Reading a nanobody interface on an insect dehydrogenase/reductase, one variant at a time

The target is dehydrogenase/reductase SDR family member 11 from the plant bug Lygus hesperus, shown as a stretch that may be a single domain. Enzymes of this family generally use a nicotinamide cofactor.

Target sequence: MSDLEGKVVIVTGASSGIGEAIVVQLVDAGLRVAGLARRIGRVEKLAQSLEGKKGALSPVKCDVSVEDEVKNAFAWVEANLGPPTALINNAGVLKQGVLTAHPVTV

The binder is a nanobody, numbered sequentially along the chain shown.

Starting nanobody: QVKLEESGGGLVQAGGSLRLSCAASGRTDSILFMGWFRQTPGKERELVAAIASLGNPTHYADSVKGRFTISRDNAKSTVYLQMNSLKPEDTAVYYCAAYTYRTFGDYWGPGTQVTVSS

Modelled complex:
């Protein structure tokens, strides 16, 4: 459980019902989560409600269908949160689309 | 580790119903969501329905909306798929899957055959 504390995870589709549930569970487990969504208002409100938890949620506006926005989001995550350990492509699973993920290596 | 076991598959006539069950055991506290996928020969597995562990939000493929219902037992890591108004195109092997944050990986059951005869 606590061996995951502080690790960085990117979650796509973070404003969806399933995406929000995933984010909350990860933050409760102590992970630093970048929540990517096209419209970040719900993700911002969620981040406020998670203040004081073991982990944290950073909202990142990103249309995952736009390659430059994905590149910018990953660069922001690396610069501000650190290299991500994992990508949870919730948007791709739910919509059958393929999101190009950046390799995560230690 | 998470272990998944499906049950409830079988042969049914078009218009009929089946209920699939998937019991998760092992380190289930790290499951983010569970879902049902199906596969026909020569095609990739496709998502049918998913349910997240926290709060039970759901998602359905368009092809099954209004006919299939995913649900979760509040006391156990068991997920159900109620399949109503079955059609021959629903014929497939149905797999239960779970995604966990402990390994950031997916776990799959062995699959259960659903055959819908016309």
């Amino acid at each position: 459980m606590s061996d995951l504390e502080g690790k960085v995870v990117i979650v796509t589709g973070a404003s969806s019902g399933i995406g929000e549930a995933i984010v909350v569970q990860l933050v409760d487990a102590g992970l630093r989560v970048a929540g990517l969504a096209r419209r970040i208002g719900r993700v911002e409100k969620l981040a406020q409600s998670l203040e004081g938890k073991k982990g944290a949620l950073s909202p990142v506006k990103c249309d995952v269908s736009v390659e430059d926005e994905v590149k910018n989001a990953f660069a922001w995550v690396e610069a501000n949160l650190g290299p991500p350990t994992a990508l949870i492509n919730n948007a791709g699973v739910l919509k059958q689309g393929v999101l190009t993920a950046h390799p995560v290596t230690v | 580790q998470v272990k998944l076991e499906e049950s409830g598959g079988g042969l049914v006539q078009a218009g009929g119903s089946l209920r699939l069950s998937c019991a998760a055991s092992g380190r289930t506290d790290s499951i983010l969501f569970m879902g049902w996928f199906r596969q026909t020969p020569g095609k990739e597995r496709e998502l049918v329905a998913a349910i997240a562990s926290l709060g039970n939000p759901t998602h359905y493929a368009d092809s099954v909306k209004g006919r299939f219902t995913i649900s979760r037992d509040n006391a156990k890591s068991t997920v159900y798929l109620q399949m109503n108004s079955l059609k021959p195109e629903d014929t497939a092997v149905y797999y239960c899957a779970a995604y966990t944050y402990r390994t950031f990986g997916d776990y799959w059951g062995p699959g259960t055959q659903v055959t819908v005869s016309s």

Structures and binding effects alike are computed by a prediction model; none has been measured at the bench.

The site on the target is mostly greasy. Its center is the helix carrying G17, I18, A21, I22, Q25, L26 and A29. Around it lie L4 near the start of the chain, strand residues V9, A86 and I88, and the stretch from V93 to T100. In the starting model, the binder's CDR1 (I31, L32, F33) and CDR2 (A52, L54, P57) cover the helix, H59 reaches L94, and CDR3 (Y99, Y101, F104) covers L4, the far end of the helix and the strands. Each variant below is compared with the current lead, which at first is this starting nanobody.

Rate F33P + S53R: helps, hurts, or neutral? In the current lead, F33 in CDR1 sits against the target's I22, while S53 in CDR2 only grazes Q25.
Result: Predicted to hurt, by a wide margin, so the lead stays. The model no longer places either new residue reliably on the target. A likely reason is that proline gives up the aromatic surface F33 offers to I22, though the S53R mutation could equally be at fault.

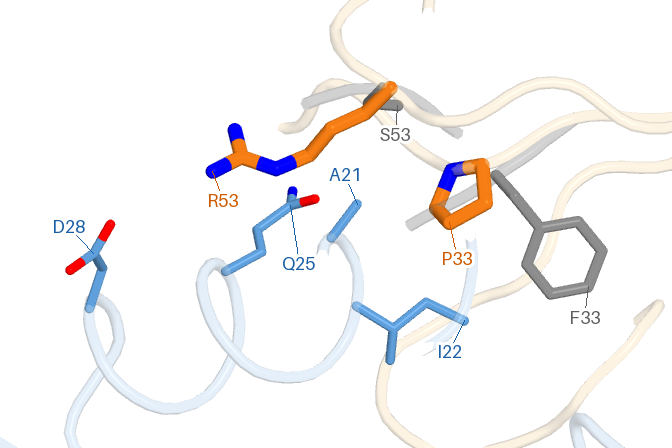
F33P and S53R laid onto the earlier design's pose, near target residues A21, I22, Q25 and D28; old side chains are gray, new ones orange and the target's residues blue. The close-ups each come from a single predicted structure, whose polar contacts are dashed; some don't hold up in repeat predictions, and the text doesn't count them.

Does P57V + F104I reduce the binder's affinity for the target? P57 in CDR2 rests on the target's G17, I18 and A21. F104 in CDR3 fills a space between V9, L31 and A86.
Result: Yes, predicted affinity drops plainly, and the lead is kept. V57 holds G17 and A21 but loses I18, and I104 moves over to H102 and P103. Elsewhere, Y101 lets go of Q25 and A29. Isoleucine is smaller than phenylalanine and not aromatic, which may be why the V9 and A86 contacts are lost, but the two mutations are not separated.

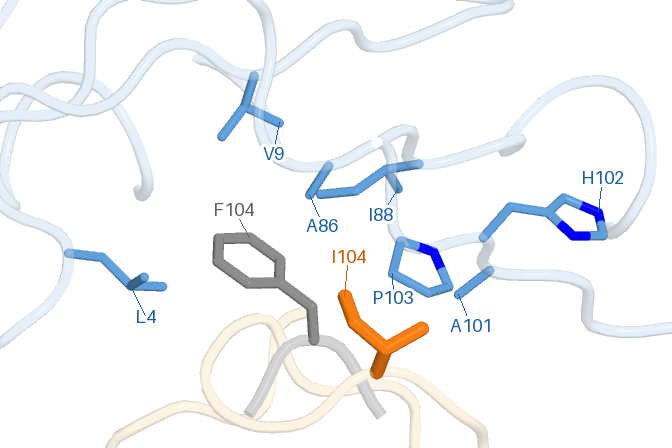
F104I, with target residues L4, V9, A86, I88, A101, H102 and P103.

What does I31T + Y101F do to binding? I31 in CDR1 makes a hydrogen bond to the target's Q25 through its backbone. Y101 in CDR3 lies across L4, Q25, L26 and A29.
Result: Nothing notable; predicted binding holds steady, and the lead does not change. T31 keeps the backbone hydrogen bond, and F101 keeps all four neighbors. The tyrosine hydroxyl is probably not essential here, since the ring alone preserves the contacts.

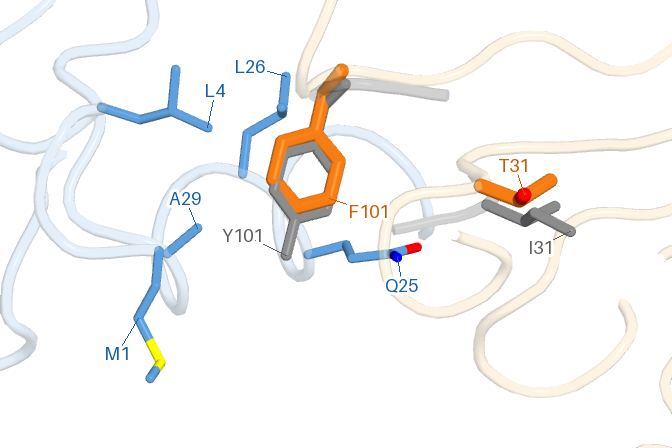
Y101F and I31T, with target residues M1, L4, Q25, L26 and A29.

Suppose I introduce A52Y + H59Y. What happens to binding? A52 is a small CDR2 residue against the target's I18. H59 rests on L94 and makes a side-chain hydrogen bond to that residue's backbone.
Result: Binding is predicted to decrease sharply, and the lead stands. Neither tyrosine settles into a dependable position on the target. Tyrosine is far larger than alanine, so crowding near I18 is a plausible cause, but the change at H59 may contribute.

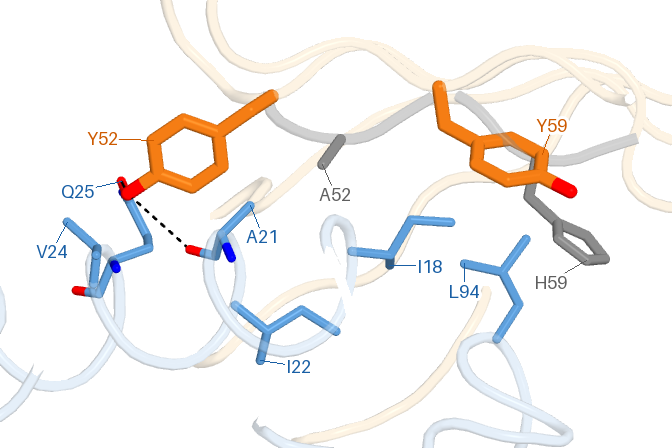
A52Y and H59Y, with target residues I18, A21, I22, V24, Q25 and L94.

Is binding to the target enhanced by the A50F + T58I variant? A50 and T58, both in CDR2, each make only slight contact with the target's I18.
Result: No, it is predicted to be greatly diminished, so the lead carries on as before. The modelled interface becomes unreliable at both positions. Two larger side chains arriving together may be too much bulk for this spot; which one matters more is unknown.

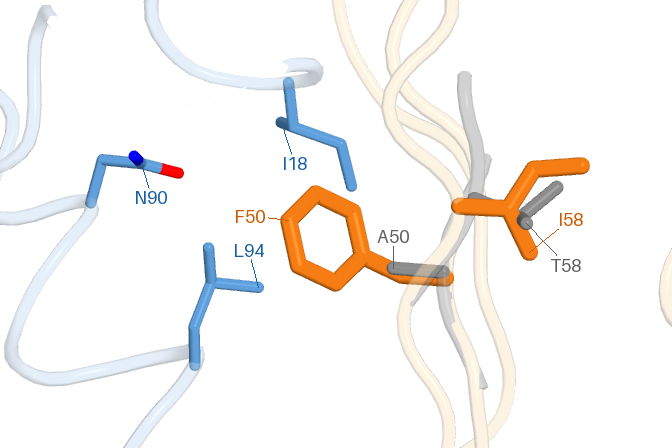
A50F and T58I laid onto the earlier design's pose, near target residues I18, N90 and L94.

Does N56G + Y101F make the binder–target association less stable? N56 in CDR2 has no lasting contact with the target. Y101 covers L4, Q25, L26 and A29.
Result: Yes, the association is predicted to become much less stable, and the lead is retained. Yet F101 keeps its neighbors and adds M1, and G56 touches nothing, just as N56 did. The contacts do not explain the loss. Y101F came at no clear cost alongside I31T, which directs suspicion to N56G without proving it.

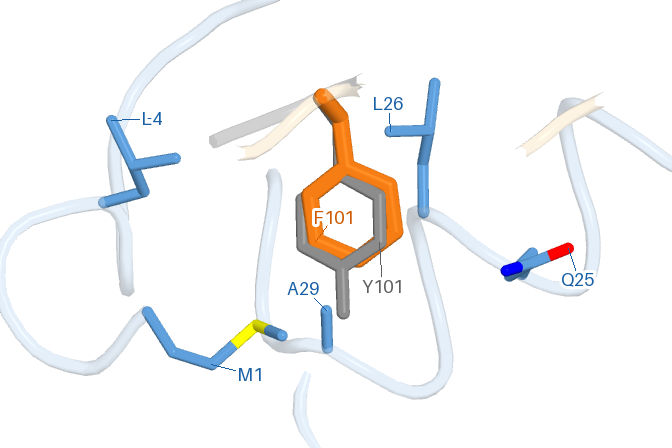
Y101F, with target residues M1, L4, Q25, L26 and A29.

Rate S30L + A52V: helps, hurts, or neutral? S30 in CDR1 brushes the target's Q25, and A52 sits against I18.
Result: Predicted to hurt badly; the lead is unchanged. Neither new side chain is placed with any certainty. Valine adds less bulk than tyrosine, but it is still larger than alanine, so tight space at 52 remains a reasonable inference. S30L could also be responsible.

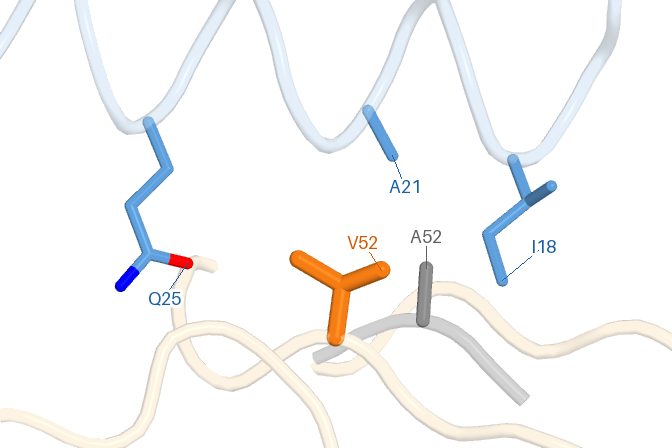
A52V, with target residues I18, A21 and Q25.

Does L54W + Y99H reduce the binder's affinity for the target? L54 in CDR2 nestles against A21 and V24 on the target's helix, and Y99 in CDR3 lies on I88.
Result: Yes, predicted affinity falls heavily, and the lead remains. Both contact regions lose their definition in the model. Tryptophan is much bulkier than leucine, and histidine is more polar than suits a greasy neighbor such as I88; either could be the problem.

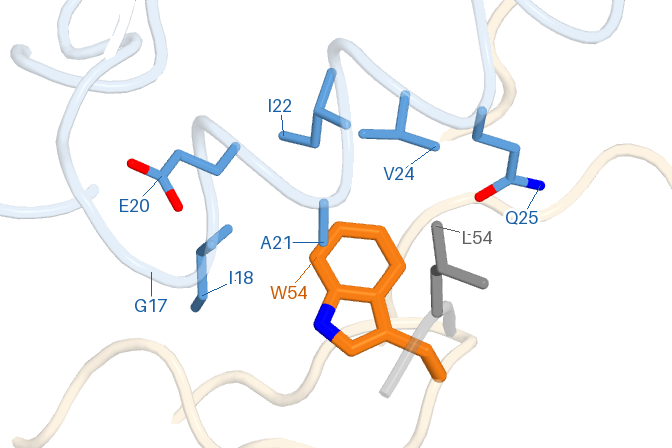
L54W laid onto the earlier design's pose, near target residues G17, I18, E20, A21, I22, V24 and Q25.

What does A52L + H59R do to binding? A52 again faces the target's I18, and H59 again pairs with L94 through packing and a hydrogen bond to its backbone.
Result: It is predicted to weaken binding severely, leaving the lead in place. The model cannot settle on where L52 or R59 belongs. Added size at 52 is again a possible reason, as is the long, charged arginine at 59, and this pair cannot tell them apart.

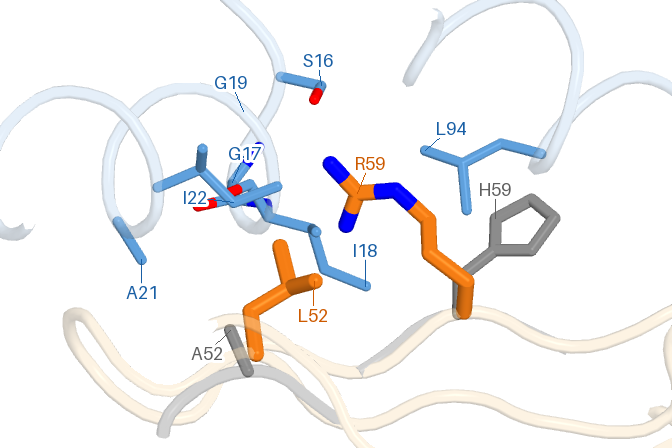
H59R and A52L laid onto the earlier design's pose, near target residues S16, G17, I18, G19, A21, I22 and L94.

Suppose I introduce L54I + G55R. What happens to binding? L54 rests on the target's A21 and V24, while its neighbor G55 has no steady partner.
Result: Binding is predicted to increase, and this variant becomes the current lead. I54 keeps A21 and V24 and adds Q25. R55 makes light contact with E20, V24 and L46. Arginine's positive charge probably suits the negative E20, though the gain belongs to the pair.

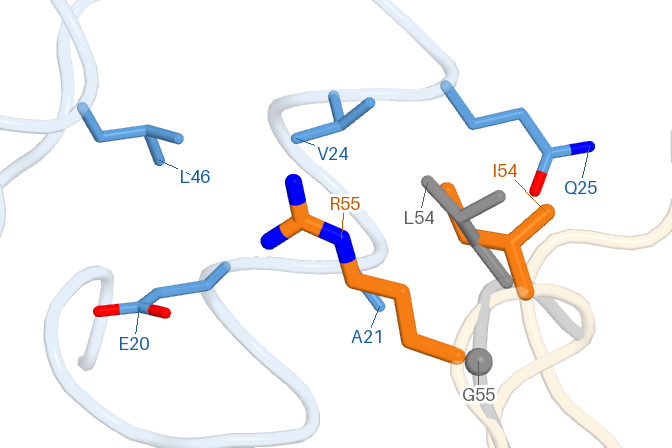
L54I and G55R, with target residues E20, A21, V24, Q25 and L46.

Is binding to the target enhanced by the P57F + Y101S variant? Now built on I54 and R55, it changes P57, which sits on G17, I18 and A21, and Y101, which covers L4, Q25, L26 and A29.
Result: No, binding is predicted to be far poorer, and the new lead holds. Both sites lose a trustworthy placement. Serine is small and polar, so it probably cannot cover the greasy patch that Y101 covers; P57F may add harm of its own.

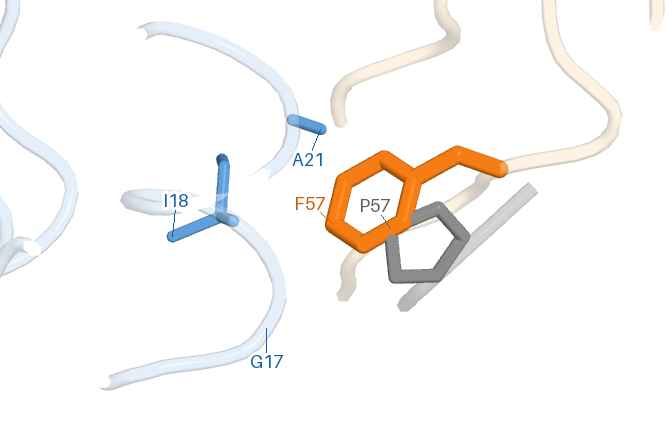
P57F, with target residues G17, I18 and A21.

Does T58P + Y101W make the binder–target association less stable? T58 only skims the target's I18, and Y101 occupies its usual place over L4, Q25, L26 and A29.
Result: Yes, the association is predicted to be much less stable, and the lead is not replaced. Neither residue finds a reliable position. Tryptophan may simply be too large for the space at 101, but proline's rigidity at 58 is an equally open explanation.

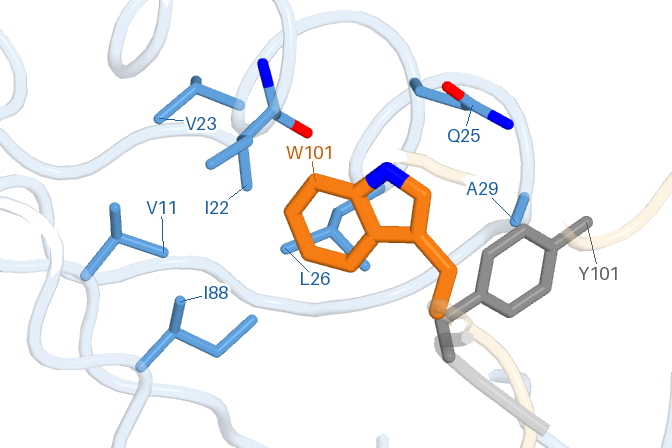
Y101W laid onto the earlier design's pose, near target residues V11, I22, V23, Q25, L26, A29 and I88.

Rate A50M + R55Y: helps, hurts, or neutral? A50 lightly touches the target's I18, and R55 lightly touches E20, V24 and L46.
Result: Predicted neutral, so the lead keeps its place. M50 gains fuller contact with I18 and V93, and Y55 rests on A21 and V24. These added contacts bring no clear benefit, and the model does not show why.

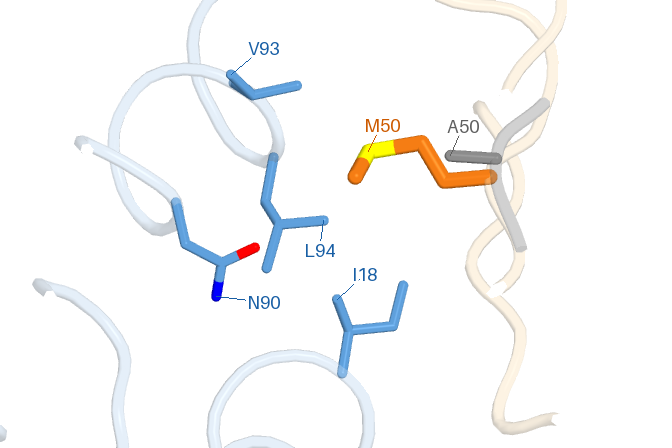
A50M, with target residues I18, N90, V93 and L94.

Does L32H + F104I reduce the binder's affinity for the target? L32 in CDR1 sits among the target's I22, Q25 and L26. F104 lies against V9 and A86.
Result: Yes, predicted affinity drops steeply, and the lead survives. Contacts at both positions become uncertain. Histidine is more polar than leucine and probably fits poorly beside I22 and L26, while F104I again takes away an aromatic ring.

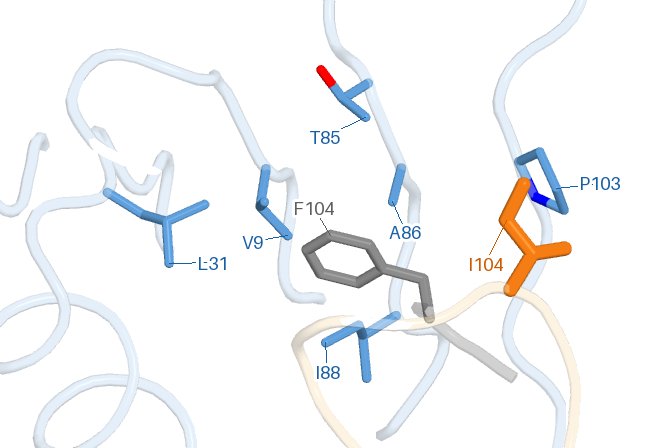
F104I laid onto the earlier design's pose, near target residues V9, L31, T85, A86, I88 and P103.

What does F33Y + D106Y do to binding? F33 touches the target's I22 and L99, and D106 in CDR3 has no steady contact.
Result: It is predicted to strengthen binding, and the lead now includes both mutations. Y33 stays on I22, and Y106 takes up the contact with L99. The binder's D29 also gains a backbone hydrogen bond to Q25, while Y101 loses its contact with Q25. Replacing a charged aspartate with an aromatic ring near greasy L99 is a likely source of the gain, though F33Y is not ruled out.

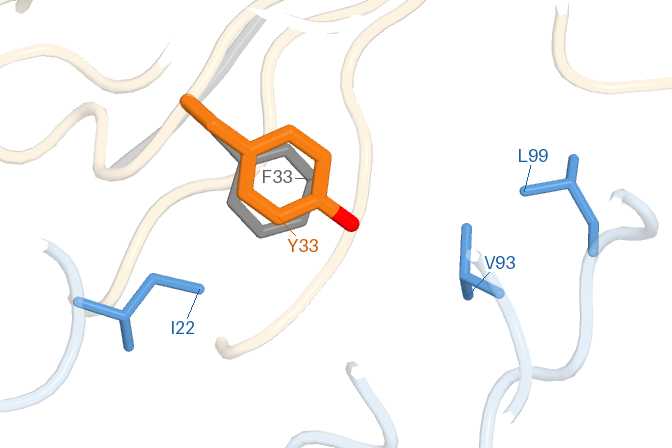
F33Y, with target residues I22, V93 and L99.

Suppose I introduce Y101M + R102S. What happens to binding? In this lead Y101 covers the target's L4, L26 and A29, and R102 just reaches M1.
Result: Binding is predicted to increase, and the variant becomes the lead. M101 touches M1, L4, Q25, L26 and A29, while S102 has no steady partner. Methionine's flexible, greasy side chain probably suits this patch, but the share due to R102S is unknown.

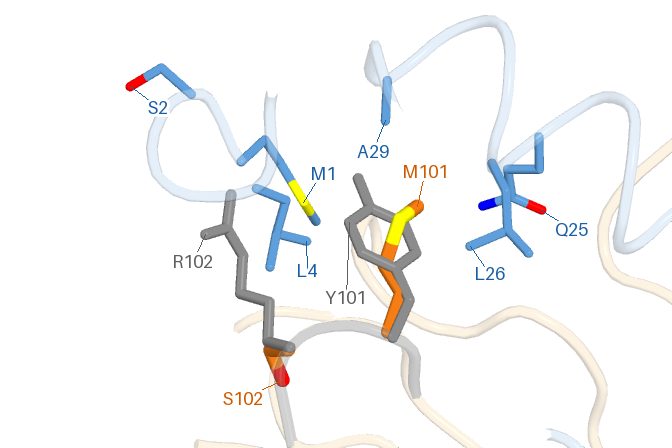
Y101M and R102S, with target residues M1, S2, L4, Q25, L26 and A29.

This last variant is the best overall, predicted to bind far better than the starting nanobody. It carries F33Y, L54I, G55R, Y101M, R102S and D106Y.

Final nanobody: QVKLEESGGGLVQAGGSLRLSCAASGRTDSILYMGWFRQTPGKERELVAAIASIRNPTHYADSVKGRFTISRDNAKSTVYLQMNSLKPEDTAVYYCAAYTMSTFGYYWGPGTQVTVSS

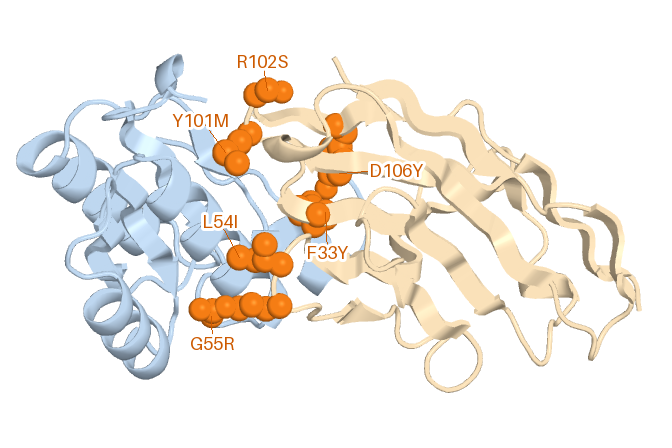
The whole final complex, with the target in pale blue, the binder in pale orange and the side chains that differ from the start as orange spheres.

What does this target want from a binder? The predictions favor greasy side chains of the right size over the helix from G17 to A29. At 54, isoleucine sits in a winning pair and tryptophan in a losing one. At 52, tyrosine, valine and leucine all appear in heavy losses, so small alanine looks safest, though each had a partner mutation. Proline at 57 and leucine at 32 are also best kept, with the same caution.

At 101, phenylalanine is tolerated in one pair and methionine belongs to an improved one, while serine and tryptophan appear only in large losses. A greasy, medium-to-large side chain seems to be wanted. Phenylalanine at 104 covers V9 and A86, and both pairs that replace it with isoleucine do worse. Histidine at 59 should keep its bond to L94's backbone, and tyrosine at 99 its place on I88. Tyrosine at 106 offers an aromatic partner for L99.

The predictions advise against extra bulk at 52, polar replacements at 32 and 101, and casual changes at quiet positions such as 56 and 58, where variants fail despite little or no direct contact. Since every variant changes two residues, these remain leanings for each position, not proofs.